Designing a minibinder against an AIG2 family protein from Methylomonas

Target, the AIG2 family protein: MLDYLFVYGTLRKALDGSLHPYLNHAAEFIGNAGLPGKLYHIRDYPGAVLLAANSRPIVQGELYQLLRPRLLLQQLDDYEECGDHFPTPHEYQRRRVTVTLSDDTQAQAWAYIYQHSTLDLQEIHNGNYRRFLPKTHQNL

Starting binder, 83 residues: GLTPEQRALLEKYAALMAEWLKEDRPRYDASTDPDQKILLAMKKAIIARRYRKLRYGLNVAEMTEEERALLAEADRIYAELVA

The site combined a helical stretch of the target, including L71, L72, Q75, L76 and D78 to E80, with neighbouring loops. The binder lay against it with its second helix. At one end, binder D35 formed a salt bridge with target R68, and binder I38, L39, M42, A45 and I46 covered a largely nonpolar surface that included target Y22, A26, the leucines and Y79. Farther along, binder R49, R50 and K53 paired with the target's acidic D78, E80 and E81, and binder Y56 rested on target R43.

All structures and outcomes described here were computed, and none was measured in the laboratory. Each variant was made from the running best and compared with it.

Variant 1. The mutation was I to F at position 38, where the binder's isoleucine had packed against target A26, R68 and L71. It was predicted to compromise affinity severely, and the starting design remained the running best. The phenylalanine kept A26 and L71 and reached L72 and Q75, but binder D35 lost target L71 and binder M42 lost target L72 and L76. The larger ring probably gained its contacts at its neighbours' expense.

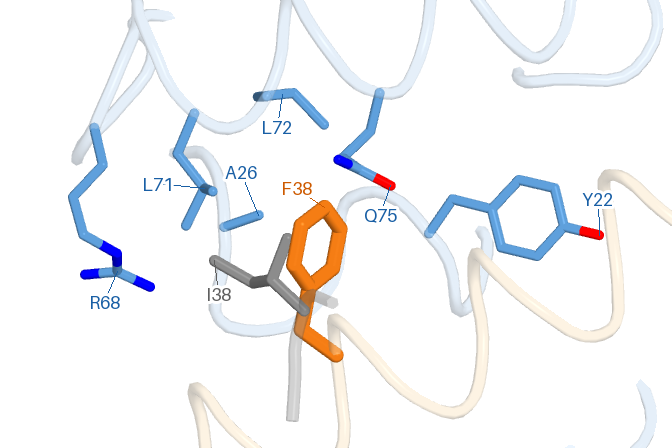
I to F at binder position 38 near target A26, R68, L71, L72 and Q75, with the old side chain gray, the new one orange and target residues blue. In every panel, a dashed line is a polar contact in that particular model; the text counts only contacts that most of the models share.

Variant 2. G was changed to D at position 57, a place in the second helix with no lasting target contact. Following this mutation, the binder was expected to bind more tightly, and the variant became the running best. The aspartate formed a salt bridge with target R43. The gain plausibly came from placing a complementary charge where there had been no side chain to displace.

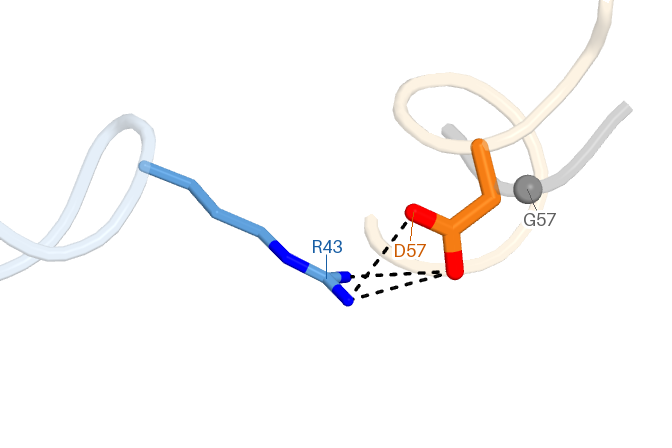
G to D at binder position 57, with target R43.

Variant 3. Three mutations were combined: L to E at position 39, M to H at position 42 and Y to F at position 56. Binder L39 had touched target L71 and Q75, M42 had lain among target Y22, L72, Q75, L76 and Y79, and Y56 had rested on target R43. The substitutions greatly reduced predicted affinity and were discarded. No reliable binding arrangement emerged, so new contacts could not be assigned. Putting charged or polar groups against a nonpolar surface is a likely cause, although this variant did not separate the mutations.

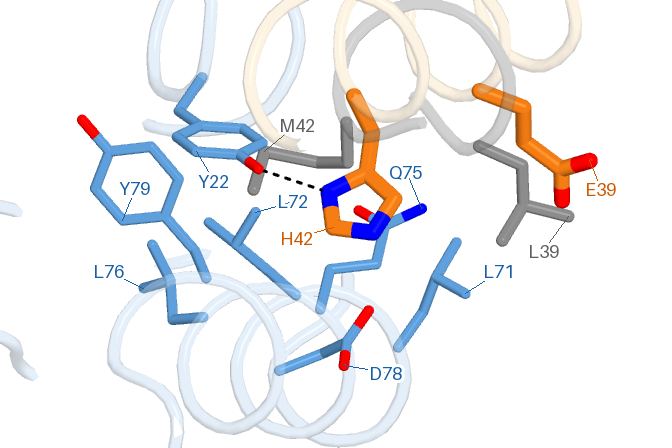
M to H at binder position 42 and L to E at position 39, with target Y22, L71, L72, Q75, L76 and Y79.

Variant 4. This variant carried D to K at position 29, K to F at position 37 and A to G at position 45. Binder D29 and K37 had made no persistent target contact, while A45 had packed against target Y22 and Y79. Together the mutations boosted predicted affinity, and all three were carried forward. Binder F37 now lay against target H25, G45 only grazed the tyrosines, and K29, in the first helix, stayed clear of the target. The new aromatic contact is an attractive explanation, but the credit belongs to the set.

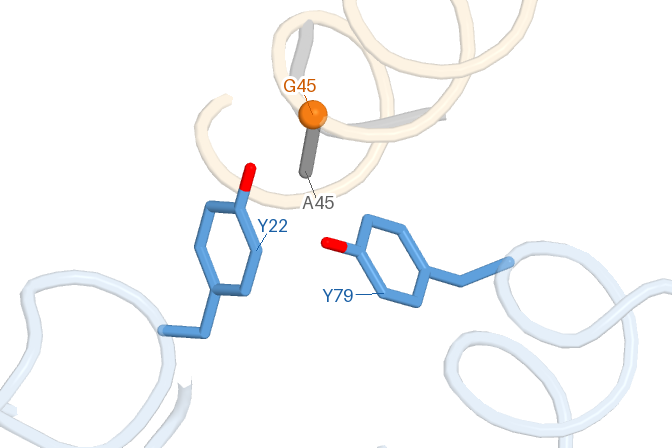
A to G at binder position 45, with target Y22 and Y79.

Variant 5. R was changed to I at position 49. The binder's arginine had packed on target Y79, hydrogen bonded to its backbone and formed a salt bridge with target E80. With this change, the binder was expected to bind less tightly, so the running best stood. Isoleucine preserved the packing but could supply neither polar interaction. Binder R50 also lost target F86, while binder R52 gained a salt bridge with target D44. Nonpolar contact alone apparently could not replace the arginine's charged tip.

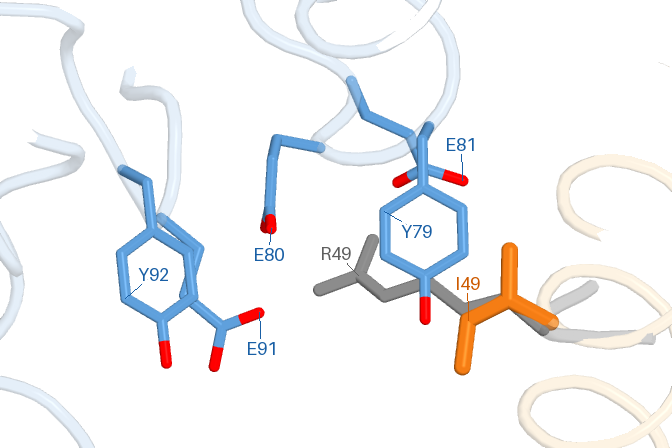
R to I at binder position 49, with target Y79, E80, E81 and E91.

Variant 6. The mutations were F to Y at position 37, L to F at position 39 and R to G at position 52. Binder F37 had packed on target H25, L39 on target L71 and Q75, and R52 had only brushed target D44 and Y79. The substitutions sharply reduced predicted affinity and were not kept. Binder Y37 retained H25, but F39 lost L71 and scarcely reached Q75, and G52 made no stable contact. Poorer packing at position 39 and a helix loosened by glycine could each have contributed.

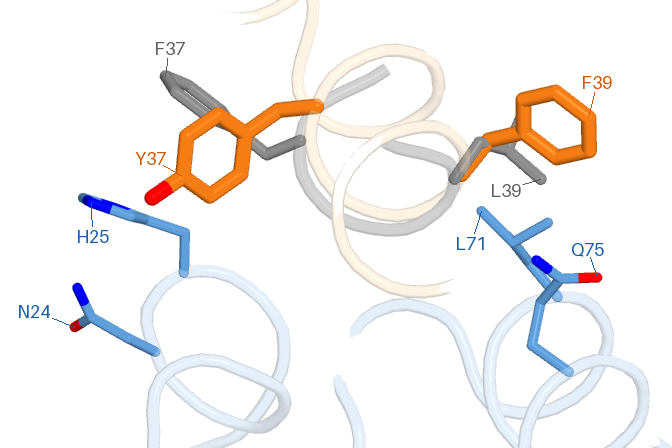
L to F at binder position 39 and F to Y at position 37, with target H25, L71 and Q75.

Variant 7. I was changed to F at position 46, where the binder had packed against target D78 and Y79. The mutation was predicted to compromise affinity heavily and was dropped. The phenylalanine touched D78 but no longer Y79. Binder R50 lost its salt bridge with target D78 and its packing on F86, and binder K53 lost a salt bridge it had been making with target E91. The ring probably fitted too poorly to leave the adjacent charges aligned.

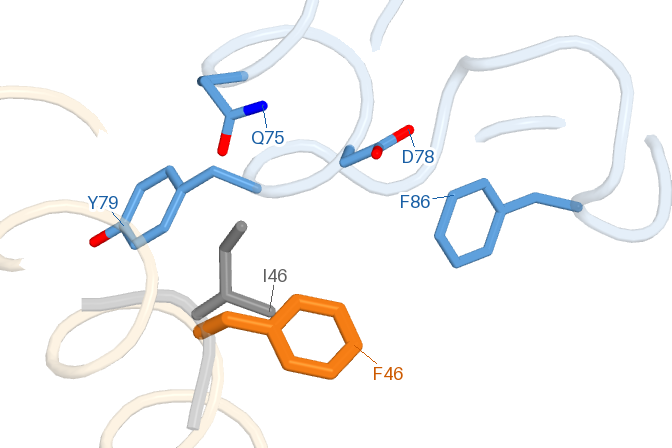
I to F at binder position 46, with target D78, Y79 and F86.

Variant 8. The mutation was K to G at position 53, whose lysine had paired with target E81 and E91. Following it, the binder was expected to bind far less tightly, and the running best was retained. Glycine made no lasting contact, the binder shifted on the target, and binder R49 lost its salt bridge with target E80. The lysine seems to have helped fix the helix over the acidic patch, though the flexibility of glycine may also have mattered.

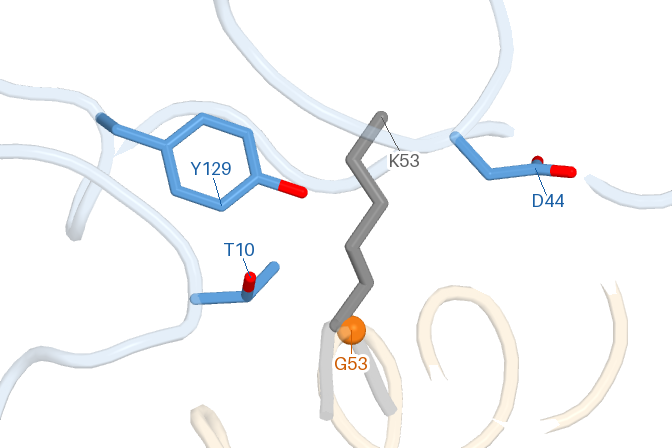
K to G at binder position 53, with the old binder laid onto the new pose and target T10, D44 and Y129 drawn.

Variant 9. Y was changed to R at position 56, where the binder's ring had rested on target R43. The substitution reduced predicted affinity and was set aside. The new arginine still packed on R43, but brought one positive charge close to another, and binder K53 lost its salt bridge with target E91. Repulsion is the likely reason, since an aromatic ring can lie against arginine without that penalty.

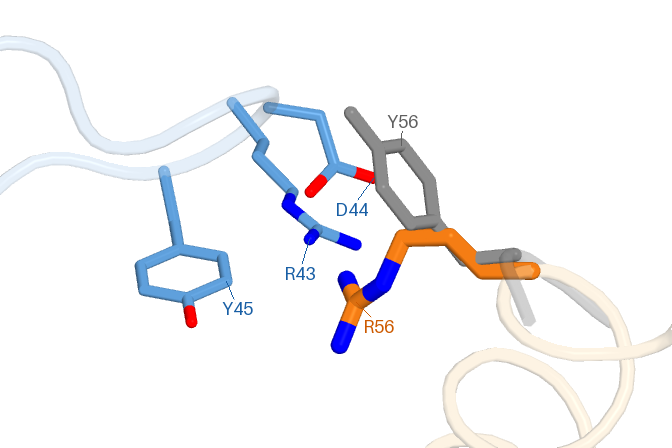
Y to R at binder position 56, with target R43, D44 and Y45.

Variant 10. This variant combined I to F at position 38, M to N at position 42 and K to Y at position 53. Binder I38 had touched target A26, R68 and L71, M42 had covered the surface from target Y22 to the helical leucines and Y79, and K53 had paired with target E81 and E91. The mutations were predicted to compromise affinity severely, and none was kept. The binder found no dependable placement. The change at position 38 had been damaging alone, and the loss of a long nonpolar side chain and a positive charge may have added to it.

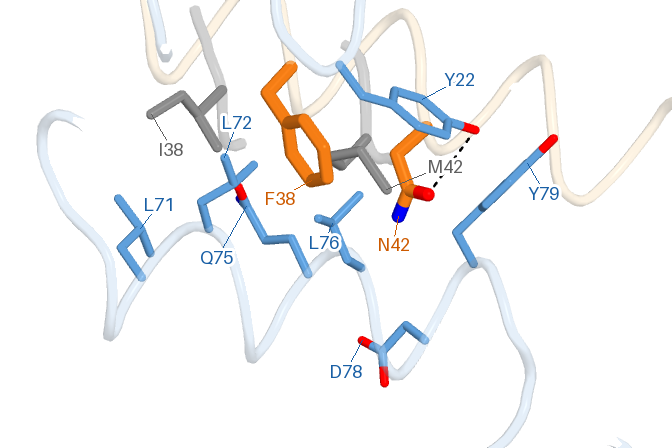
M to N at binder position 42 and I to F at position 38, with target Y22, L71, L72, Q75, L76 and Y79.

Variant 11. The mutations were K to G at position 53, Y to S at position 56 and A to H at position 83. Binder K53 had paired with target E81 and E91, Y56 had lain on target R43, and the terminal A83 had just grazed target Q138 and N139. After these changes, the binder was expected to bind much less tightly, leaving the running best in place. Its position on the target was too uncertain for contacts to be read. Removing the lysine had been costly in variant 8, so the effects of the other mutations remained unresolved.

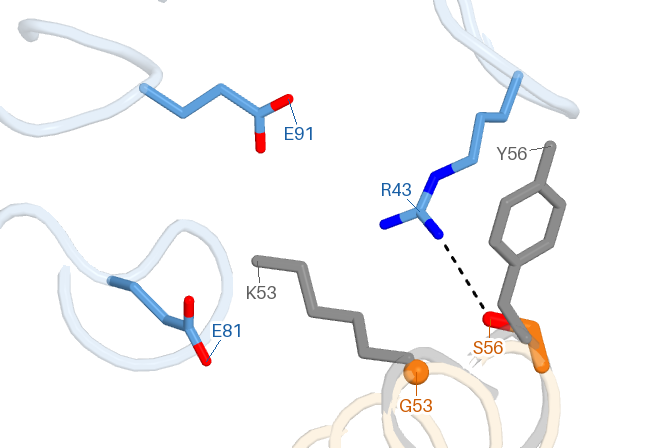
K to G at binder position 53 and Y to S at position 56, with target R43, E81 and E91.

Variant 12. K was changed to E at position 44 of the binder, where the lysine had packed against target L140. The substitution enhanced predicted affinity, and this variant became the running best. Glutamate kept the L140 contact and added a hydrogen bond to target Y22. It was probably long enough to preserve the packing while offering the tyrosine hydroxyl an acceptor, which a lysine side chain cannot do.

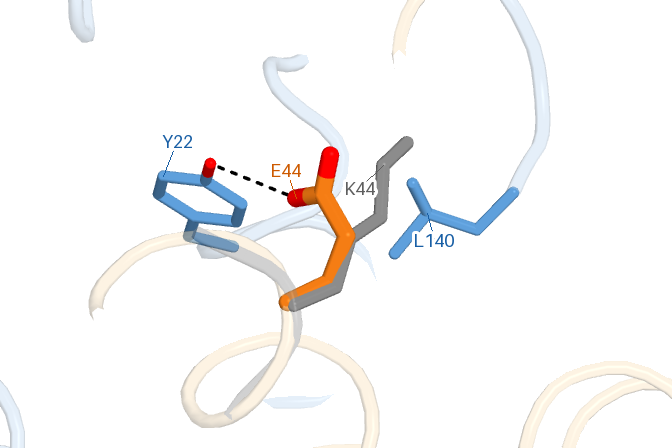
K to E at binder position 44, with target Y22 and L140.

Variant 13. The mutation was I to W at position 38, whose isoleucine now touched target L72 as well as A26, R68 and L71. It was predicted to compromise affinity greatly and was discarded. Tryptophan packed widely, on target Y22, A26, L71, L72 and Q75, and hydrogen bonded to the Y22 backbone. The backbone of binder G45 also gained a hydrogen bond to Y22. However, binder D35 and L39 lost target L71, and binder M42 lost L72. As with phenylalanine, extra bulk appeared to disturb the surrounding fit.

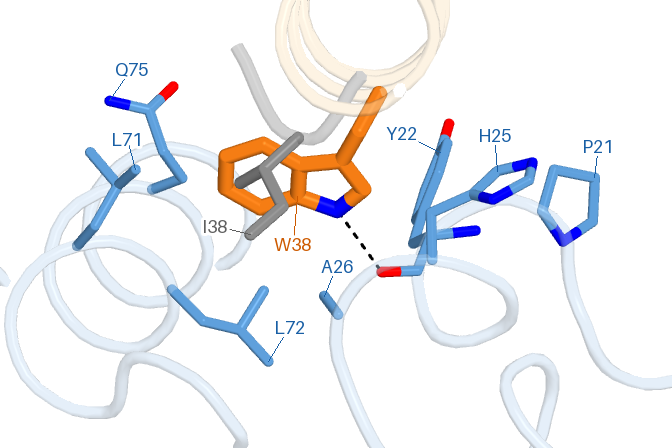
I to W at binder position 38, with target Y22, A26, L71, L72 and Q75.

Variant 14. This variant carried K to L at position 29, D to E at position 35 and G to Q at position 45. Binder K29 had brushed target L140, D35 had paired with target R68 and packed on L71, and G45 had lightly touched target Y22 and Y79. Following the changes, the binder was expected to bind far less tightly, and they were not adopted. Binder L29 made no steady contact, E35 kept both partners, and Q45 packed on the tyrosines and hydrogen bonded to target N139. Meanwhile binder I38 lost target L72, E44 lost L140, and R49 lost a salt bridge with target E91. Crowding at position 45 is possible, but was not tested alone.

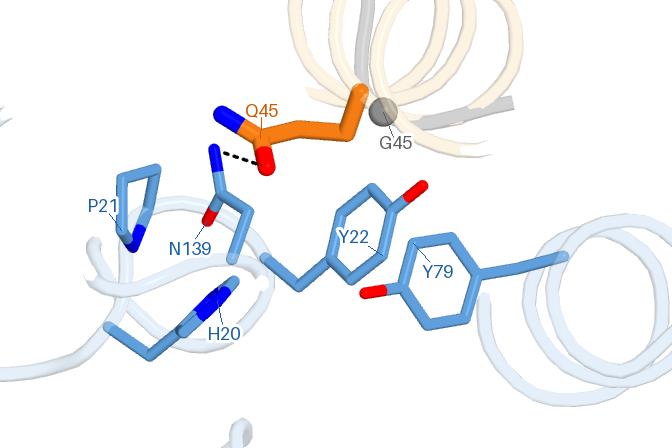
G to Q at binder position 45, with target Y22, Y79 and N139.

Variant 15. Y was changed to F at position 56, where the tyrosine had been packing on target R43 and D44. The substitution was predicted to be roughly neutral with respect to affinity, and the running best was unchanged. Phenylalanine made the same contacts, suggesting that the hydroxyl contributed little. This also pointed to positions 39 and 42 as the likelier source of the loss in variant 3.

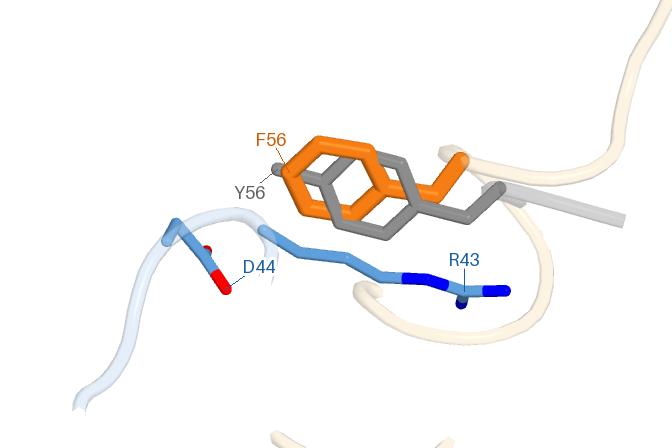
Y to F at binder position 56, with target R43 and D44.

Variant 16. The mutation was K to Q at position 29, where the binder's lysine had only skimmed target L140. It was predicted to spare affinity, but with no clear gain it was not carried forward. Glutamine touched L140 just as lightly. The positive charge at this peripheral position therefore seemed dispensable.

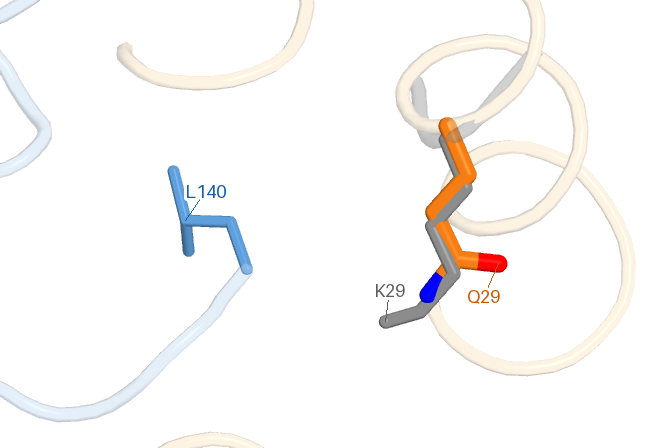
K to Q at binder position 29, with target L140.

Variant 17. D was changed to N at position 35, whose aspartate had formed a salt bridge with target R68 and packed on L71. Following the mutation, the binder was expected to bind about as tightly as the running best, which was retained. Asparagine hydrogen bonded to R68 and kept L71, while binder W20 gained contact with target L140. A neutral acceptor of similar size could apparently stand in for the charged one.

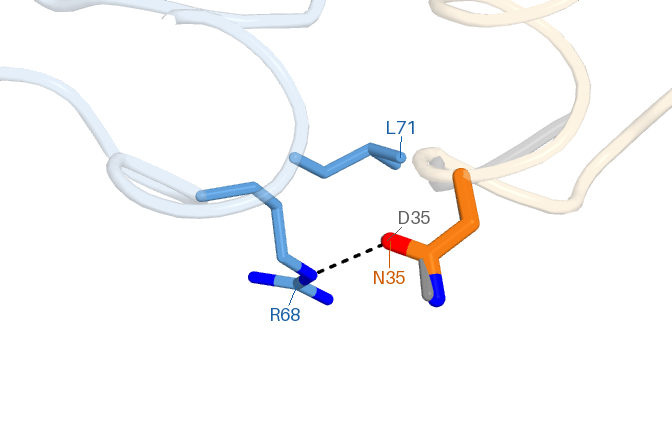
D to N at binder position 35, with target R68 and L71.

Variant 18. The mutation was I to K at position 38, where isoleucine had packed against target A26, R68, L71 and L72. The substitution greatly reduced predicted affinity and was discarded. Lysine packed on target Y22 and A26 and hydrogen bonded to Q75, but left the leucines. Binder D35 and L39 lost target L71 and binder F37 lost H25, although binder P34 gained target H25 and binder R52 paired with target D44. Taken with the aromatic variants, this suggested that the position needed both nonpolar character and a compact shape.

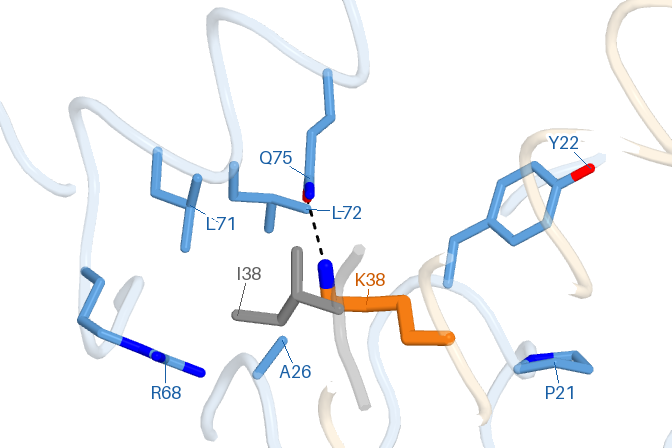
I to K at binder position 38, with target Y22, A26, L71, L72 and Q75.

The best design overall was variant 12: GLTPEQRALLEKYAALMAEWLKEDRPRYKASTDPDQFILLAMKEGIIARRYRKLRYDLNVAEMTEEERALLAEADRIYAELVA

It differed from the start by D to K at position 29, K to F at position 37, K to E at position 44, A to G at position 45 and G to D at position 57. Its predicted affinity was far higher than that of the starting binder, and its interface was modelled with confidence.

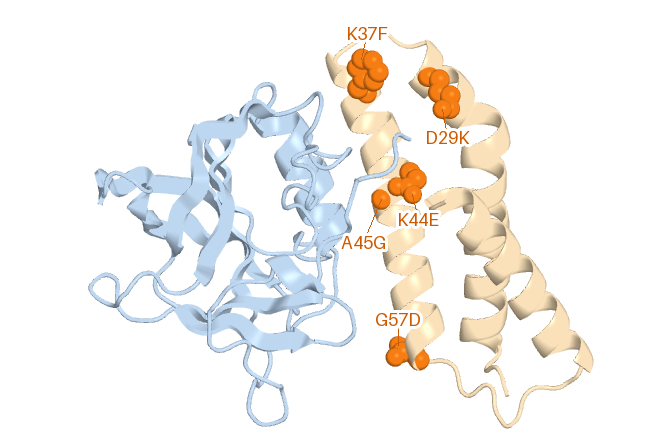
The final complex, with the target pale blue, the binder pale orange and the side chains that differ from the start shown as orange spheres.

For this target, the predictions favor a helix with closely fitting nonpolar side chains at one end and complementary charges at the other. Binder I38, L39, M42 and I46 carry the packing against target Y22, A26, the helical leucines and Y79. Isoleucine is preferred at positions 38 and 46, with aromatic rings disfavored at both and lysine at 38. Leucine at 39 and methionine at 42 are best retained, though their replacements were tried only in combinations. Binder R49, R50 and K53 supply the positive charge for target D78, E80, E81 and E91. Removing that charge at 49 or 53 lowered predicted affinity, while position 50 was never varied.

Around this core, the predictions favor aspartate at binder position 57 and either tyrosine or phenylalanine at 56, both facing target R43, where a further positive charge is best avoided. They favor glutamate at binder position 44 to reach target Y22, and accept aspartate or asparagine at 35 beside target R68. Phenylalanine at 37 against target H25 and glycine at 45 have support only as part of a set, and position 29 tolerates lysine or glutamine. Throughout, the predictions favor new contacts that leave the neighbouring ones intact.